The target was a bacterial large ribosomal subunit protein uL6 alpha-beta domain-containing protein.

Target sequence: MSKIGKRPIKLVQDVKVAFNNRVLEVKGPKGSLSSRHIGIDLVIDNETLSVIPSNEGSTKTALIGTTWKLINNMIHGVSQGFQKQLNLVGVGF

Starting nanobody, numbered sequentially along the chain: DVQLVESGGGSVQAGGSLRLSCAASGKTFRIKTMGWFRQAPGKEREGVAAGLVNDDLTYYADSVKGRFTVSLDNAENTVYLQMNSLKPEDTALYYCAADRFYIVGSLRVEDFDYWGQGTQVTVSS

This is the structural model for those sequences.
Amino acid sequence: MSKIGKRPIKLVQDVKVAFNNRVLEVKGPKGSLSSRHIGIDLVIDNETLSVIPSNEGSTKTALIGTTWKLINNMIHGVSQGFQKQLNLVGVGF
Amino acid sequence: DVQLVESGGGSVQAGGSLRLSCAASGKTFRIKTMGWFRQAPGKEREGVAAGLVNDDLTYYADSVKGRFTVSLDNAENTVYLQMNSLKPEDTALYYCAADRFYIVGSLRVEDFDYWGQGTQVTVSS
């Protein structure tokens, strides 16, 4: 059984990433986002990005999952944008 | 900052082979992706091949798959392009490019920040 936080995040072609000094940077057509991540490490392998526990101290399972969801959302946000637009077209226009 | 110098260009008959090299110097520890682009006369610059530093991932334009191989020597900060089965359509100025981000699969010019001056490859029929 897979937990979302344990699956590698697939990197899409129009997004580029860097992780340096605990800061993740993601850039894509819709903009750039960055976030600081302590207590985890990021591994880029092939076309995927994995969230793994840090070697320094204990890492809670919840932190892995939360970090995974944040990064996945950052990648989608800079690629395709966030789907939070209100429908401005009312009935009868 | 980062400087890229290409070498290995020249003239060759169709069906022949050439190997291009690109050496990086300066702040090379920042480079995460290296690759090759080309520009034929009257055409836009197009991506050819790229790879990730310290990773096995390489990727290619469809027009060169199976004929060209990109490889990286991370100890020497050098990227190579082995070009086999060359065609007259491969005639172009070949540029080395690099970027400080991991670029997975994209061969777009705007995704690469560092560029060499280019080396000419001419393939005669």
């Amino acid at each position: 059984m897979s937990k979302i936080g344990k699956r590698p995040i697939k990197l899409v072609q129009d997004v580029k990433v860097a992780f340096n000094n605990r800061v993740l940077e993601v850039k894509g057509p819709k903009g750039s986002l960055s976030s600081r991540h302590i207590g985890i490490d990021l591994v880029i392998d092939n076309e995927t990005l994995s969230v793994i526990p840090s070697n320094e101290g204990s890492t809670k399972t919840a932190l892995i999952g939360t970090t995974w969801k944040l990064i996945n959302n950052m990648i989608h946000g800079v690629s395709q944008g966030f789907q939070k637009q209100l429908n401005l077209v009312g009935v009868g226009f | 900052d980062v400087q890229l110098v290409e070498s290995g260009g020249g003239s060759v008959q169709a069906g022949g082979s050439l190997r291009l090299s690109c050496a990086a110097s300066g702040k090379t520890f920042r480079i995460k992706t290296m690759g090759w682009f080309r520009q034929a006369p009257g055409k836009e610059r197009e991506g050819v091949a790229a790879g990730l530093v310290n990773d096995d991932l390489t990727y290619y334009a469809d027009s060169v798959k199976g004929r060209f191989t990109v490889s990286l020597d991370n100890a020497e900060n050098t990227v190579y392009l082995q070009m086999n089965s060359l065609k007259p359509e491969d005639t172009a100025l070949y540029y080395c490019a690099a970027d400080r981000f991991y670029i997975v699969g994209s061969l777009r010019v705007e995704d690469f920040d560092y560029w060499g001056q280019g080396t000419q490859v001419t393939v005669s029929s």

All structures and outcomes below were computed rather than measured, and real binding may differ from these predictions.

The first round made the swap G105R in the binder's CDR3, where Gly105 only grazed the target's Gln13. Computed binding went up, and the swap was kept. Arg105 lay against the target's Glu47 in a salt bridge, and its backbone hydrogen-bonded to Gln13. A long, positive side chain probably helped by reaching a carboxylate that glycine could not.

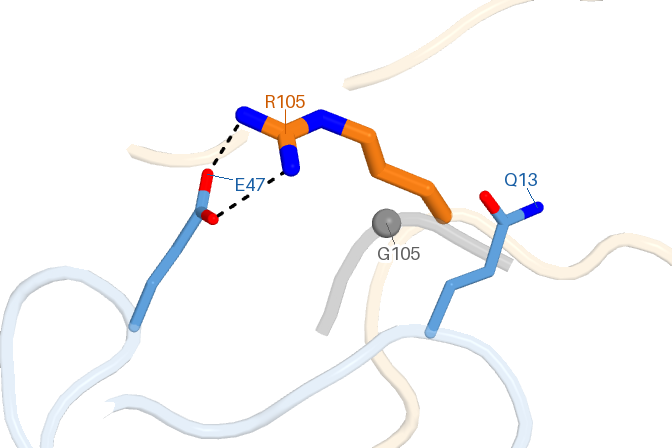
G105R beside target Gln13 and Glu47, with the old residue in gray, the new in orange and the target's residues in blue. In every panel, a dashed line is a polar contact in that particular model; only those that persist from model to model count as bonds in the text.

In CDR1, K32R replaced a lysine that made marginal contact with the target's Asn20. The swap was predicted to be neutral, so Lys32 stayed. Arginine did form a hydrogen bond to Asn20, but such a bond may gain little over those that both groups can make with water.

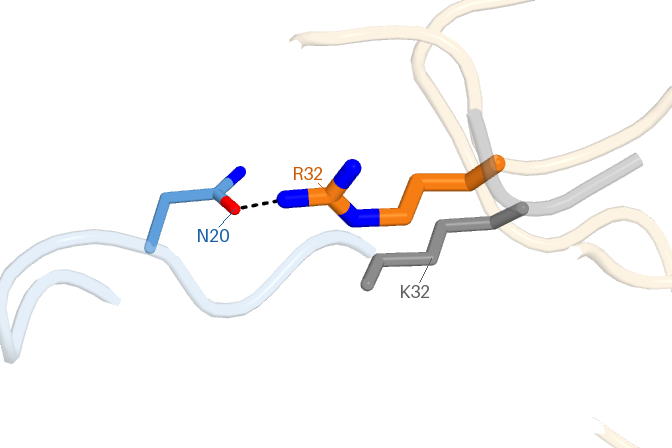
K32R with the target's Asn20.

Round three returned to CDR3 with D111Y. Asp111 had met the target through a hydrogen bond from its backbone to Lys16. Predicted affinity increased greatly, and this became the best design so far. Tyr111 kept that bond, packed against the target's Asp14 and Lys16, and hydrogen-bonded to the Asp14 backbone. The binder's Val104 gained contact with target Val12 and main-chain hydrogen bonds with Asp14 and Val15, although Arg105 lost its bond to Gln13. The ring probably helped seat CDR3 along this strand, and removing a negative charge near Asp14 may also have contributed.

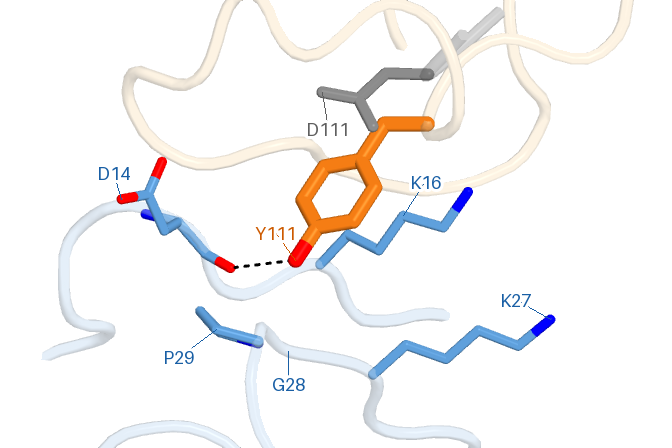
D111Y among target Asp14, Lys16, Lys27, Gly28 and Pro29.

The next round combined R100N and Y111D in CDR3. Arg100 had formed a salt bridge with the target's Glu25, while Tyr111 covered Asp14 and Lys16. The pair scored far below the best design so far and was dropped. Asn100 merely brushed target Ala18, Asp111 retained only the backbone bond to Lys16, and the binder's Val104 lost its main-chain pairing. Round three suggested that losing tyrosine was costly, but the shares of the two swaps could not be separated.

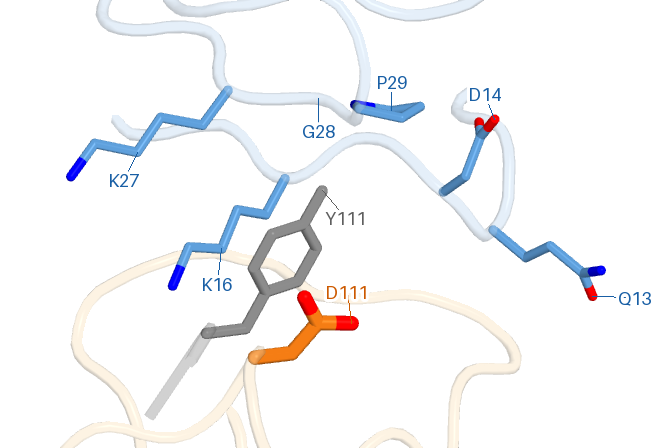
Y111D with target Gln13, Asp14, Lys16 and Lys27 to Pro29.

F101L changed the CDR3 phenylalanine that rested on the target's Lys16, Val17, Ala18, Glu25 and Lys27. Computed binding went down sharply, and Phe101 was retained. Leucine made only glancing contact with Val17, Ala18 and Asn20, and the binder shifted. Its Tyr102 found new partners but lost its main-chain bond to Val17, and the Arg100 salt bridge broke. A broad, flat ring seemed to span these neighboring strands in a way that the smaller, branched leucine could not.

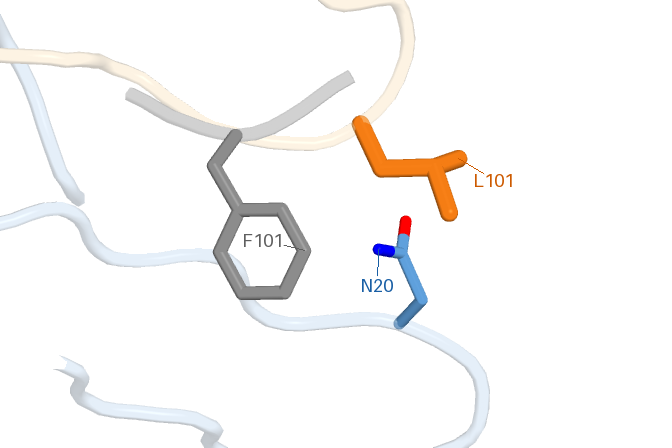
F101L near target Asn20, with the old binder laid onto the new pose.

At the adjacent position, Y102G replaced a tyrosine whose side chain packed against the target's Ile44 and whose main chain paired with Val17. The swap was predicted to be highly deleterious and was discarded. The variant could not be placed reliably on the target, leaving no new contacts to interpret. Glycine presumably removed the packing on Ile44 and loosened the backbone that had bonded to Val17.

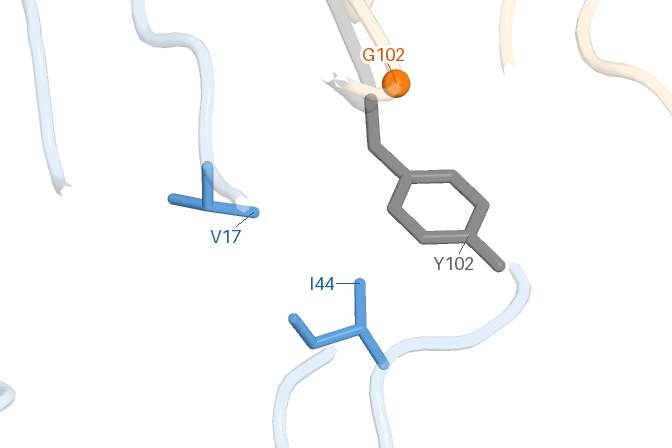
Y102G laid onto the earlier pose, with target Val17 and Ile44.

Round seven applied R105G to the CDR3 arginine, which by then lay against the target's Gln13 and formed a salt bridge with Glu47. Predicted affinity decreased steeply, so Arg105 remained. Gly105 made a backbone hydrogen bond to Gln13, but the salt bridge was gone, and the binder also lost the packing of Val104 on Val15 and Glu47 and of Tyr111 on Asp14. Arginine thus appeared to support its neighbors' contacts as well as its own.

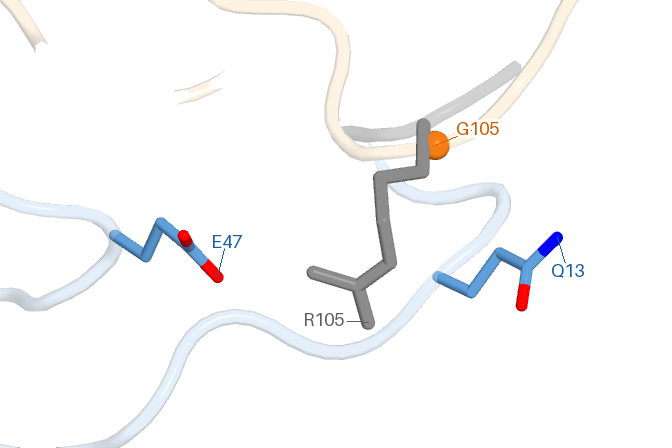
R105G beside target Gln13 and Glu47.

R100G then removed the CDR3 side chain that paired with the target's Glu25. This variant scored far below the best design so far and was set aside. No dependable binding arrangement emerged. Loss of the salt bridge was a plausible cause, consistent with round four, although glycine could also have made the loop too flexible.

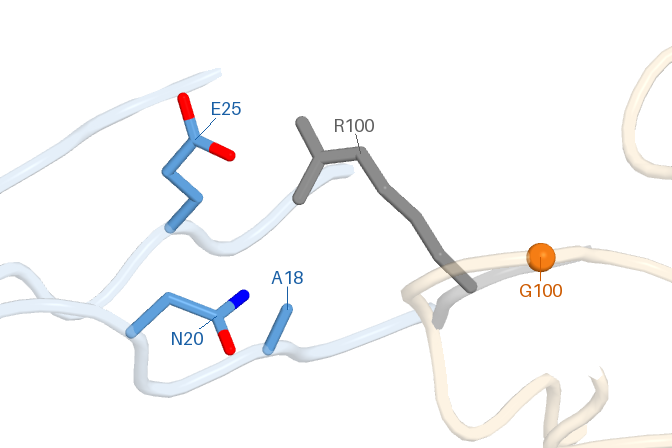
R100G with target Ala18, Asn20 and Glu25.

Round nine made two swaps in CDR2, L52W and D55S. Leu52 had no consistent contact with the target. Asp55 touched the target's Asn46 and hydrogen-bonded to its backbone, while lying near the similarly charged Asp45. Together the swaps were predicted to be beneficial, and both were carried forward. Trp52 packed against target Ile44, Asp45 and Glu47, Ser55 only skimmed Asp45, and the binder's Arg105 regained its backbone bond to Gln13. The gain could have come from the larger ring, from relief of charge repulsion, or from both.

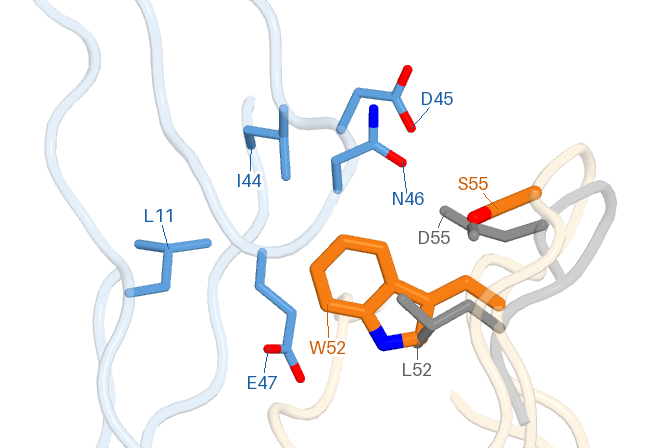
L52W and D55S with target Leu11 and Ile44 to Glu47.

W52L and Y111D followed, exchanging the CDR2 ring on the target's Ile44, Asp45 and Glu47 and the CDR3 ring on its Asp14 and Lys16. Computed binding went down by a wide margin, and neither swap was kept. Leu52 made no lasting contact, Asp111 held only its backbone bond to Lys16, and the binder's Val104 lost contacts with target Val12, Gln13 and Asp14. The weakening along that strand echoed round four, so the drop could not be assigned to tryptophan alone.

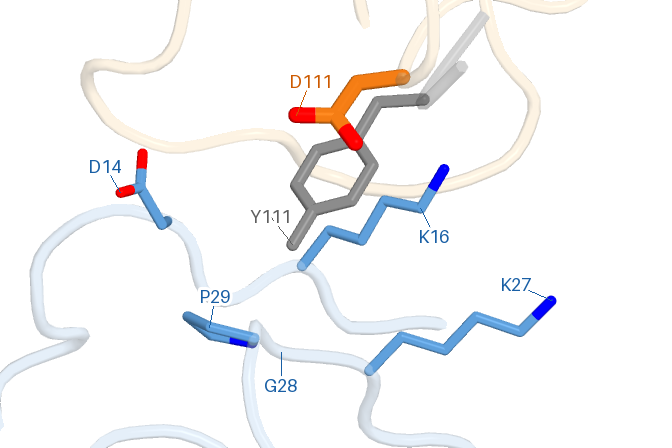
Y111D among target Asp14, Lys16, Lys27, Gly28 and Pro29.

Round eleven paired F101R with I103G in CDR3. Phe101 covered the target patch formed by Lys16 to Ala18, Glu25 and Lys27, and Ile103 also leaned on Lys16. The combination was predicted to be severely damaging and was not adopted. Its position on the target was too uncertain to read. The loss of nonpolar packing around Lys16 was a likely cause, though neither swap was tested alone.

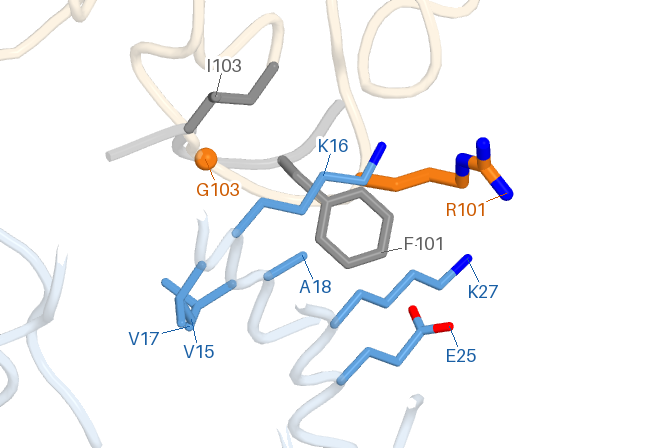
F101R and I103G laid onto the earlier pose, with target Val15 to Ala18, Glu25 and Lys27.

Another CDR3 pair, Y102M and R105E, came next. Tyr102 contacted the target's Val17 and Ile44, while Arg105 engaged Gln13 and Glu47. Predicted affinity decreased greatly, and both earlier residues stayed. The model again gave no trustworthy placement. Glutamate would be expected to turn the attraction to Glu47 into repulsion, and methionine may have fitted Ile44 less well than a ring, but their separate effects were unresolved.

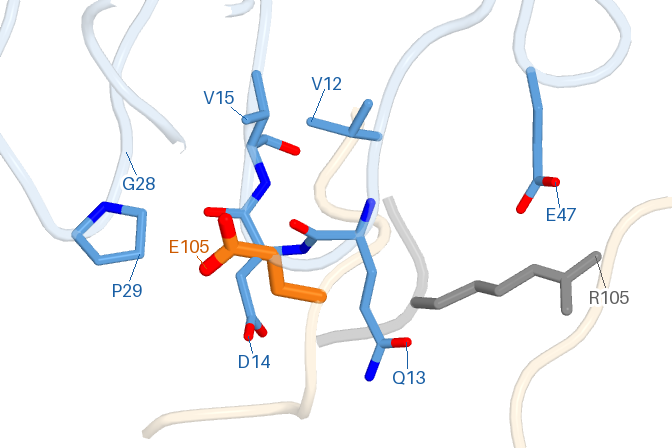
R105E laid onto the earlier pose, with target Val12 to Val15, Gly28, Pro29 and Glu47.

With F101E, an acidic side chain replaced the CDR3 ring that lay on the patch including the target's Lys16 and Lys27. The variant scored far below the best design so far and was rejected. Glu101 hydrogen-bonded to target Asn20 instead of pairing with either lysine, and the binder moved, with Trp52 leaving its former contacts for Asn46. Alongside the leucine and arginine variants, this suggested that the patch favored aromatic packing despite its charged residues.

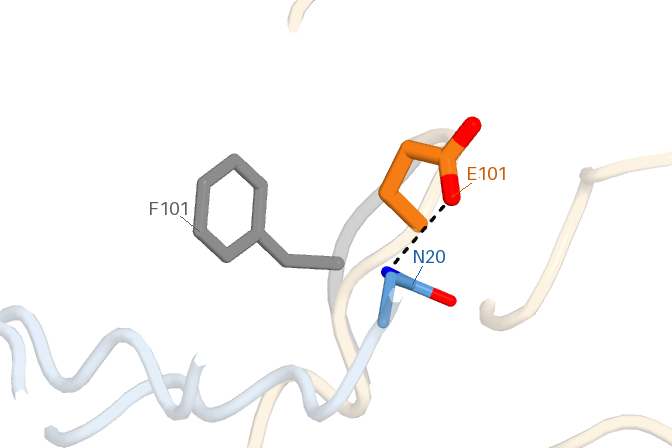
F101E near target Asn20, with the old binder laid onto the new pose.

In CDR2, L57I altered a leucine that rested against the target's Glu47. Computed binding was essentially unchanged, and Leu57 was kept. Ile57 touched both Asn46 and Glu47, and the binder's Ser55 gained a hydrogen bond to target Asp45. These added contacts brought no evident benefit, and the two similar side chains appeared interchangeable here.

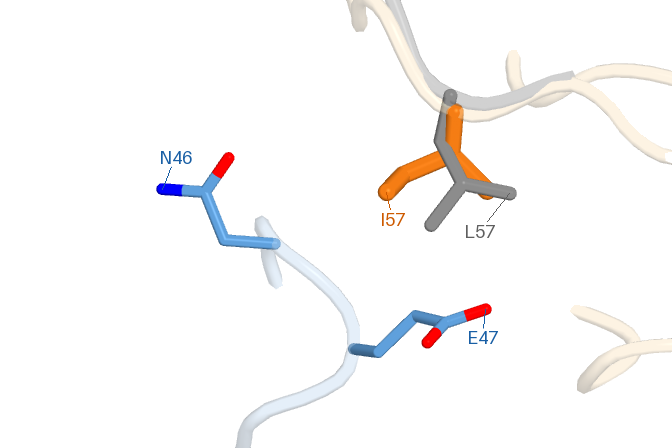
L57I beside target Asn46 and Glu47.

W52Y replaced the CDR2 tryptophan lying on the target's Ile44, Asp45 and Glu47. The swap was predicted to be tolerated but offered no advantage, so Trp52 stayed. Tyr52 packed against Glu47 and hydrogen-bonded to it. The binder's Asn54 and Ser55 gained bonds to the Ile44 backbone and Asn46, respectively, while Arg105 lost its bond to Gln13. New polar contacts may have offset the smaller ring's reduced coverage.

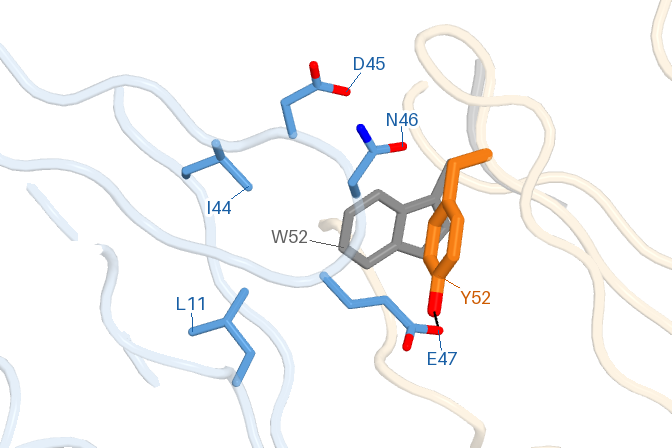
W52Y with target Leu11 and Ile44 to Glu47.

Y102F removed the hydroxyl from the CDR3 tyrosine that packed against the target's Ile44 and paired with the Val17 backbone. The variant scored about level with the best design so far, and Tyr102 was retained. Phe102 preserved both contacts, suggesting that the ring and main chain mattered here and the hydroxyl was dispensable.

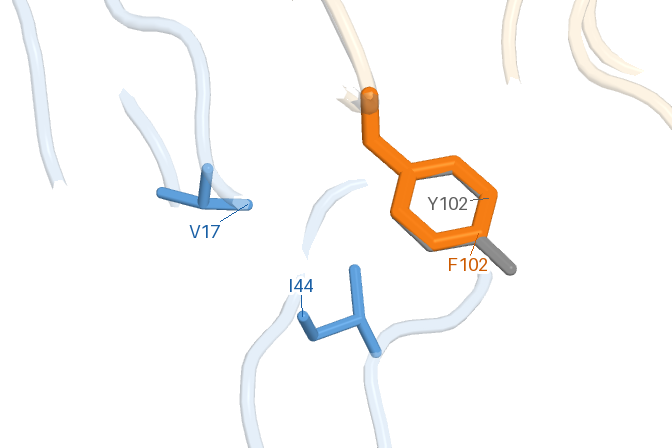
Y102F with target Val17 and Ile44.

The best design overall was the one reached in round nine. It carried L52W, D55S, G105R and D111Y, and its predicted affinity was far above that of the starting nanobody.

Final sequence: DVQLVESGGGSVQAGGSLRLSCAASGKTFRIKTMGWFRQAPGKEREGVAAGWVNSDLTYYADSVKGRFTVSLDNAENTVYLQMNSLKPEDTALYYCAADRFYIVRSLRVEYFDYWGQGTQVTVSS

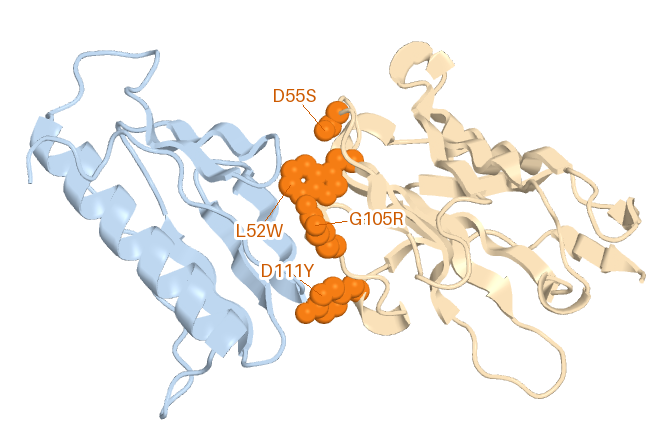
The final complex, with the target in pale blue, the binder in pale orange and the side chains that differ from the start as orange spheres.

Taken together, the predictions favored a binder whose CDR3 paired its backbone with the target strand from Asp14 to Val17, through Tyr102 and Val104, with aromatic side chains packed around it. The preferred residues were phenylalanine at 101, spanning neighboring target strands, tyrosine or phenylalanine at 102 against Ile44, and tyrosine at 111 over Asp14 and Lys16. The binder's Ile103 and Val104 added nonpolar packing, although neither was changed on its own.

Around this core, the predictions favored complementary charges, with the binder's Arg100 facing target Glu25 and Arg105 facing Glu47. The final model also showed salt bridges from binder Asp99 to Lys16 and from Arg108 to Asp14, but no round tested them. In CDR2, tryptophan or tyrosine at 52 was favored in combination with an uncharged serine at 55, while leucine and isoleucine served about equally at 57.

The changes to avoid, according to the predictions, were giving up the rings at 101, 102 or 111, removing the arginines at 100 or 105, and probably placing acidic side chains beside the target's Asp14, Asp45 or Glu47. An extra hydrogen bond at the margin of the interface, such as that from Arg32, was not enough to raise computed binding.